The binder covered a patch on the putative catalytic core domain of a MazG NTP pyrophosphohydrolase. On one side of this surface lay a tryptophan and its helical neighbours; on the other, a glycine-containing loop ran into a cluster of glutamates at the start of a helix. All structures and binding outcomes described here were computed, not measured in experiments.

Target sequence: MVVKPSERWRERVAEEARGLAAGTVDPSCAWAVELFPEPMLTATDAVLAAFDAEVGELREPSDARGFEAVERVVRSLNRVNEEFGGAAYETEEREELCAYIDGVLSWHGLDVAALAARRGLGRHEITDRWRDW

Starting binder, a 67-residue minibinder: MTEQEKLDAEIAKVYEGEIIRIAEAASDKSRAELHKIKQAILAFADEVGKISPEVSRQIHKAANKLF

A model of the two together, with the target as the first chain:
């Protein structure tokens, strides 16, 4: 099972909230509550869960079927990003989302490096074609 | 391309260059500081958008790419 980065982001919000309440976090240094409103986390959770379910139902997929799943999750994240202002995912979050997509494919038995190489892509480039975030 | 579109493209290119320099200078800052810098850039883009929506869109794009 691959842990969704949105679950980790939600924990960062909770941790920051505890620090604010305890007086151990300066309010001027708080950032997680601004970046991760719960509706955005919920929308991201749903997109990532749907991707895991889709990939888990594939049975020895062709490369095309694998890339269709990647396209679908990336375009769904485009829509979440736009819904929340077009700058919802910062660099660290973008990297975590890309790692999650790779990890889900790998967890369900796809050789992501080989899949990418057959299309002339580096492993880290499998989302690039469709990604607006 | 109209003259206005050419001017907008040149202005947007200048702002992208400045945003790149800001991102480079901020390489050692905390996550909270990087977030504040991004929000300041986006607030500036919103003000620019009152005059040129296209330049504002390009500033948003650069900020999203670099932060």
């Amino acid at each position: 099972m691959v842990v969704k980065p949105s679950e980790r982001w939600r924990e960062r919000v909770a941790e920051e909230a505890r620090g604010l309440a305890a007086g151990t976090v300066d309010p001027s240094c708080a950032w997680a509550v601004e970046l991760f409103p719960e509706p955005m986390l919920t929308a991201t959770d749903a997109v990532l869960a749907a991707f895991d379910a889709e990939v888990g139902e594939l049975r020895e997929p062709s490369d095309a079927r694998g890339f269709e799943a990647v396209e679908r999750v990336v375009r769904s994240l485009n829509r979440v990003n736009e819904e929340f202002g077009g700058a919802a995912y910062e660099t660290e979050e973008r990297e975590e989302l890309c790692a999650y997509i790779d990890g889900v494919l790998s967890w369900h038995g796809l050789d992501v490096a080989a899949l990418a190489a057959r299309r002339g892509l580096g492993r880290h480039e499998i989302t690039d074609r469709w990604r607006d975030w | 391309m109209t003259e206005q579109e050419k001017l907008d493209a040149e202005i947007a290119k200048v702002y992208e260059g400045e945003i790149i320099r800001i991102a480079e200078a901020a390489s050692d800052k905390s996550r909270a500081e990087l977030h504040k810098i991004k929000q300041a850039i986006l607030a500036f883009a919103d003000e620019v958008g009152k005059i040129s929506p296209e330049v504002s869109r390009q500033i948003h794009k650069a900020a999203n790419k670099l932060f």

Helix 2 of the binder met the target through R31, A32, H35, K36 and K38, while N64 in helix 3 and the terminal F67 reached the target's stretch from G86 to R94. Each variant was made from the best design so far, called the parent, and compared with it.

## Variant 1: R31->N

R31->N, in the binder's helix 2, made predicted binding much weaker. The arginine had rested against target W31 and formed salt bridges with E90, E92 and E93, despite the target's positive R12 nearby. Asparagine is short and neutral, so it probably could neither reach the glutamates nor offset their charge. The variant could not be placed reliably on the target.

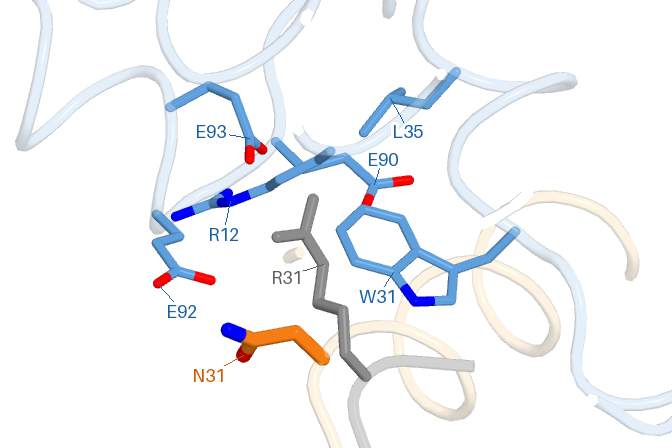
R31->N laid onto the parent's pose, with the old side chain gray, the new one orange, and target residues including W31, E90, E92 and E93 blue. Throughout, dashed lines are the polar contacts of just the one model drawn; the text goes by what most predictions agree on, which may be fewer bonds.

## Variant 2: R31->Y

With R31->Y, predicted affinity fell sharply. A tyrosine could in principle stack on target W31 and donate a hydrogen bond to a glutamate, but no dependable binding arrangement emerged. An aromatic ring apparently could not make up for the arginine's salt bridges.

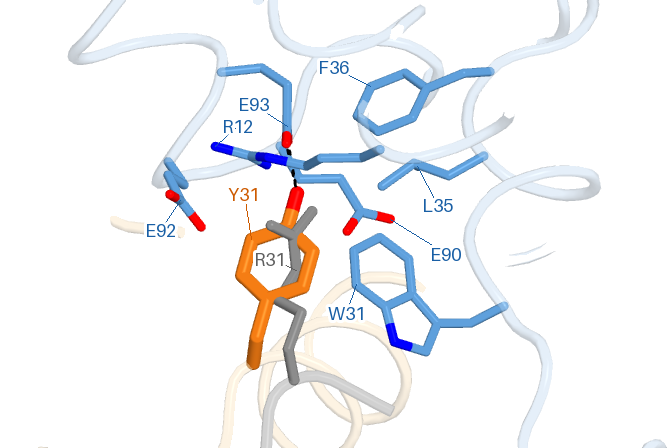
R31->Y near target R12, W31, F36, E90, E92 and E93.

## Variant 3: N64->G

The modelled interaction got weaker with N64->G in helix 3. The asparagine had hydrogen-bonded to the backbone of target G86, leaned on A87 and used its own backbone to bond with R94. Glycine only grazed these residues and Y89, and its flexibility may also have loosened the helix.

Elsewhere, binder K38 traded packing against target E90 for a salt bridge, while binder H35 lost its hydrogen bond to E90 and its contact with target L35.

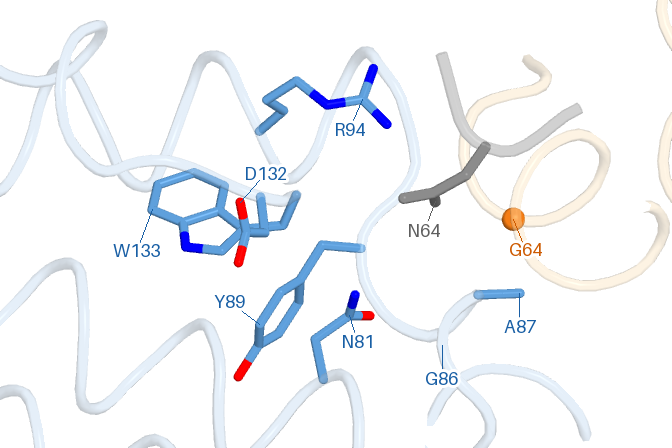
N64->G beside target G86, A87, Y89 and R94.

## Variant 4: K38->F

K38->F, in helix 2, left predicted binding far weaker. The lysine had lain against target E90, placing a flexible, positive side chain beside an acidic surface. The phenylalanine variant had no trustworthy position on the target. Either the lost charge or the rigid ring could have been responsible.

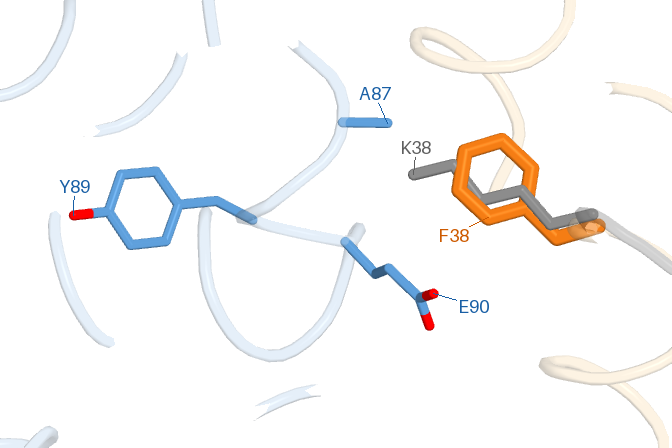
K38->F with target A87, Y89 and E90.

## Variant 5: R31->V

Predicted affinity dropped steeply on making R31->V, and the geometry of the complex became uncertain. Valine has neither the length with which arginine lay along target W31 nor a charge for the glutamates. Its branching close to the backbone also tends to suit helices poorly.

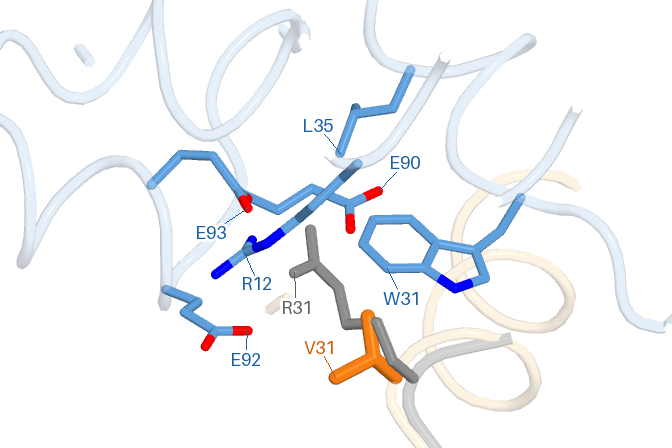
R31->V superimposed on the parent's pose, near target W31, E90, E92 and E93.

## Variant 6: R31->M

R31->M greatly weakened the modelled interaction. Methionine is long and flexible and might have preserved the packing on target W31, yet this variant also lacked a reliable placement. Polar, aromatic, branched and flexible neutral residues had now fared alike, suggesting that the site depended on arginine's charged tip.

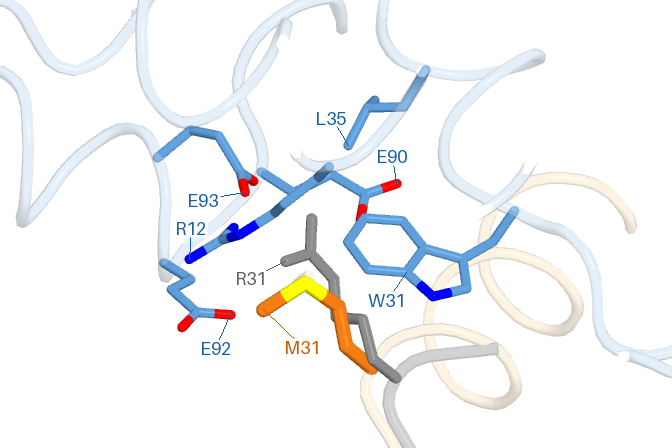
R31->M overlaid on the parent's pose, with target W31, E90, E92 and E93.

## Variant 7: L66->Q

Predicted binding was essentially unchanged by L66->Q, at the end of helix 3. Leucine had only brushed target T91, and glutamine did the same. So marginal a contact seemed indifferent to the switch from a hydrophobic to a polar side chain, and the mutation was not kept.

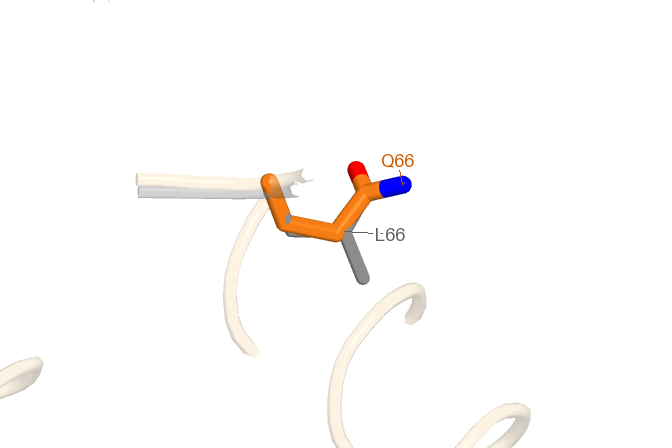
L66->Q, with no target residue near enough to be drawn.

## Variant 8: N64->D

N64->D lowered predicted affinity. Aspartate retained the packing on target A87 and the bond from its own backbone to R94, but the hydrogen bond to the G86 backbone disappeared. Aspartate has nearly the shape of asparagine without the amide NH2, which points to a need for a hydrogen-bond donor here. A negative charge near an acidic surface may have added to the cost.

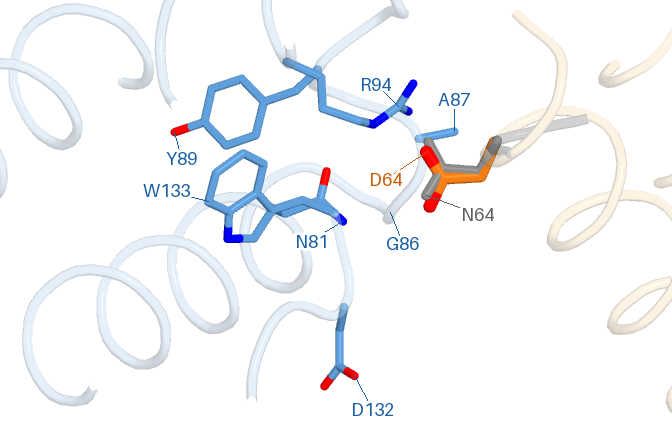
N64->D among target G86, A87, R94 and D132.

## Variant 9: F67->G

After F67->G, at the binder's C-terminus, predicted binding was much weaker. The phenylalanine had hydrogen-bonded through its backbone to target T91, including that residue's backbone. Glycine could in principle do the same, so these contacts did not explain why the variant found no convincing fit. Perhaps the ring had helped hold the chain end in position.

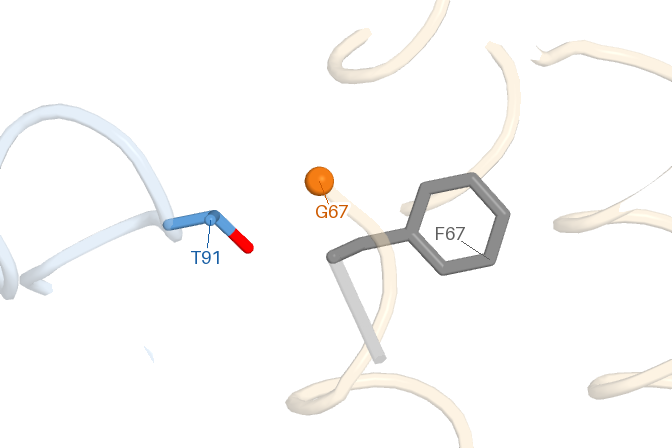
F67->G laid onto the parent's pose, next to target T91.

## Variant 10: N64->W

The modelled interaction became far weaker with N64->W, and no well-defined complex was obtained. The small asparagine had fitted close to target G86 and A87. A bulky indole probably could not occupy that space while preserving the hydrogen bonds to G86 and R94.

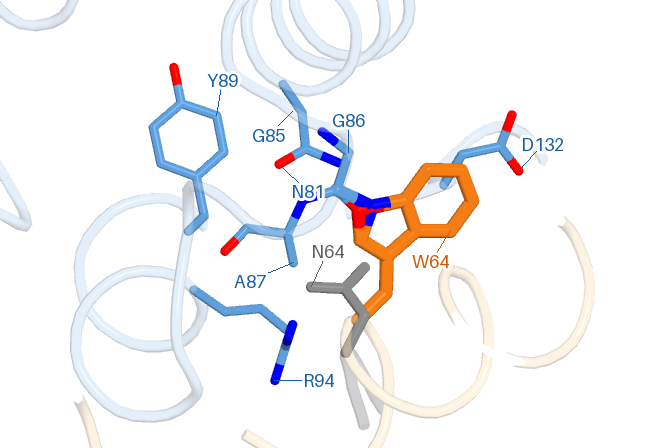
N64->W near target G85, G86, A87, Y89 and R94.

## Variant 11: N64->Y

N64->Y brought a large fall in predicted affinity and left the binder's placement unresolved. Tyrosine can donate a hydrogen bond, but its hydroxyl likely sat too far out to replace the amide's bond to target G86. Both aromatic replacements did more harm than glycine or aspartate, suggesting that excess bulk cost more than a missing donor.

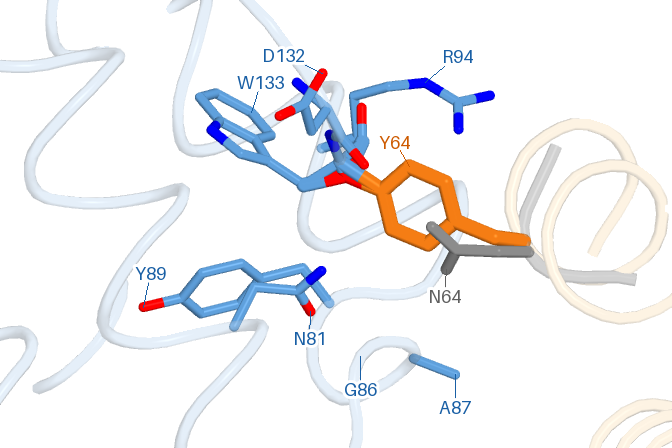
N64->Y with target G86, A87, R94, D132 and W133.

## Variant 12: D28->G

D28->G, in the binder's loop before helix 2, made predicted binding stronger. Neither residue held a steady contact with the target, and the only change elsewhere was that binder H35 stopped packing against target E34, so the contacts did not account for the gain. Glycine may have eased the turn, or removing a negative charge may have helped near the acidic patch. This variant became the parent.

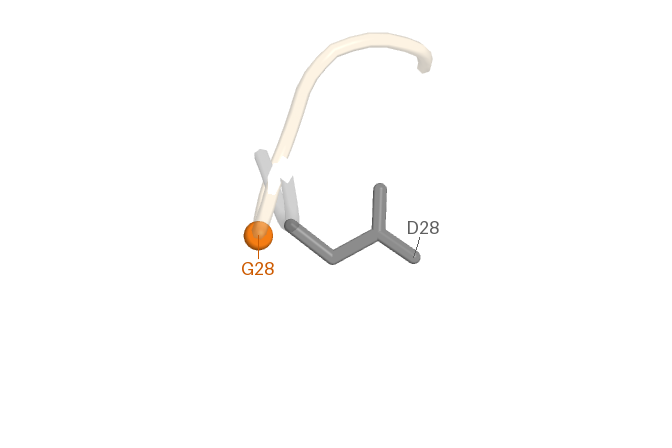
D28->G, with no target residue close enough to show.

## Variant 13: H60->K

Predicted affinity rose when H60->K was added in helix 3. Neither histidine nor lysine engaged the target consistently, leaving no direct contact to explain the result. Lysine is more reliably positive than histidine, so longer-range attraction to the acidic surface was a plausible cause. The mutation was carried forward with D28->G.

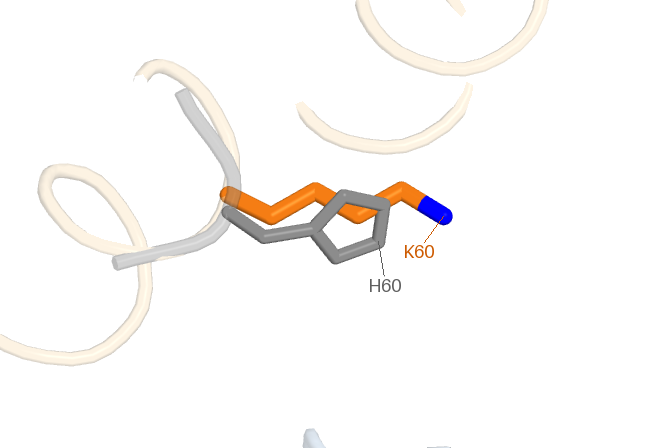
H60->K, with no target residue within drawing distance.

## Variant 14: F67->M

With F67->M, the modelled interaction got much weaker. The backbone hydrogen bonds to target T91 were lost, and methionine merely skimmed E90 and T91. Binder N64 also lost its bond to target G86, and binder H35 its bond to E90 and packing on L35.

New contacts did not compensate: binder K38 bonded to the target's A87 backbone and formed a salt bridge with E90, and binder L42 settled against A87. Together with the glycine result, this suggested that the phenyl ring helped position the backbone in a way that a flexible hydrophobic chain could not.

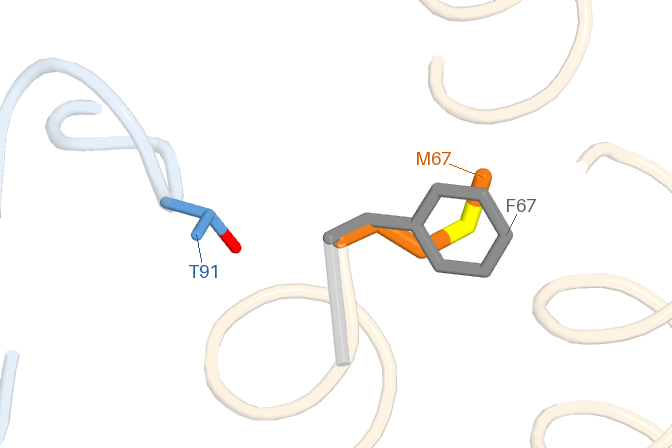
F67->M beside target T91.

## Variant 15: E3->L

E3->L, in helix 1, left predicted affinity about where it was. Neither side chain made a lasting contact with the target, and the parent was retained. Removing a negative charge was therefore not enough in itself; any benefit from charge probably depended on location.

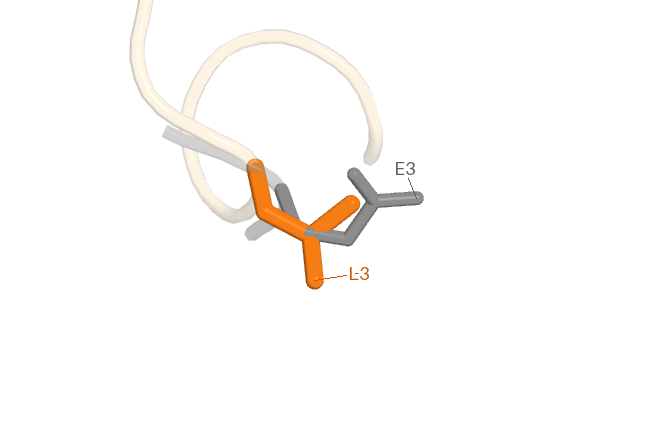
E3->L, with no target residue near enough to appear.

## Variant 16: L42->I

Predicted binding grew stronger with L42->I in helix 2. Leucine had scarcely reached target A87, whereas isoleucine packed against it. Hydrogen bonds to the target's backbone also appeared, from binder K38 to Y89, K60 to G85 and N64 to D132. Isoleucine is the same size as leucine but branches nearer the backbone, which may have seated the helix better against the small alanine and brought these polar groups into range. The mutation was kept.

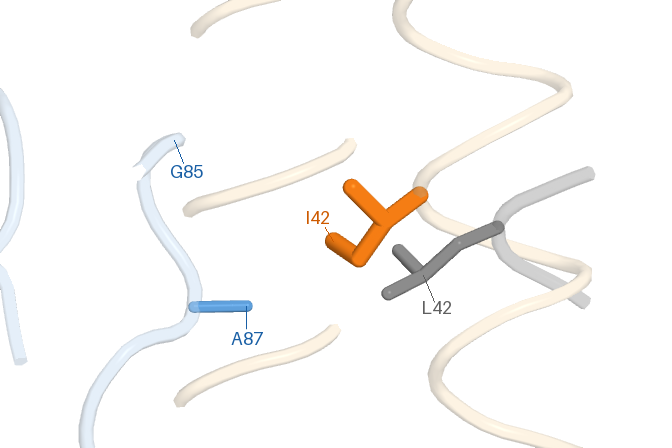
L42->I with target G85 and A87.

## What the target wanted from a binder

The best design overall carried D28->G/L42->I/H60->K. Its predicted binding was far stronger than that of the starting binder, and its interface was modelled with confidence.

Final binder: MTEQEKLDAEIAKVYEGEIIRIAEAASGKSRAELHKIKQAIIAFADEVGKISPEVSRQIKKAANKLF

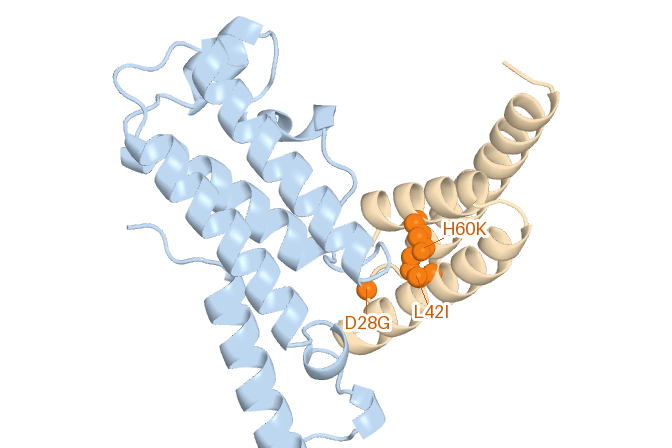
The whole final complex, with the target pale blue, the binder pale orange and the side chains changed by D28->G/L42->I/H60->K as orange spheres.

The predictions favored arginine at binder position 31, lying on target W31 and pairing with E90, E92 and E93, and lysine over phenylalanine at position 38, beside target E90. In the final model, binder H35 packed among target W31, E34, L35 and E90 and hydrogen-bonded to the glutamates, while binder A32 touched target C29 and binder K36 bonded to the S28 backbone. Positions 32, 35 and 36 were never varied, so their preferences remained untested.

Toward the binder's C-terminus, the models preferred asparagine at 64, a compact donor for the target's backbone, and phenylalanine at 67, whose backbone bonded to target T91. They also favored isoleucine at 42 against target A87, glycine in the loop at 28, and lysine at 60, which reached target G85 once I42 was present.

The changes to avoid, by these predictions, were neutral residues at binder position 31, an aromatic ring at 38 or 64, glycine or an acid at 64, and a tiny or flexible replacement for F67.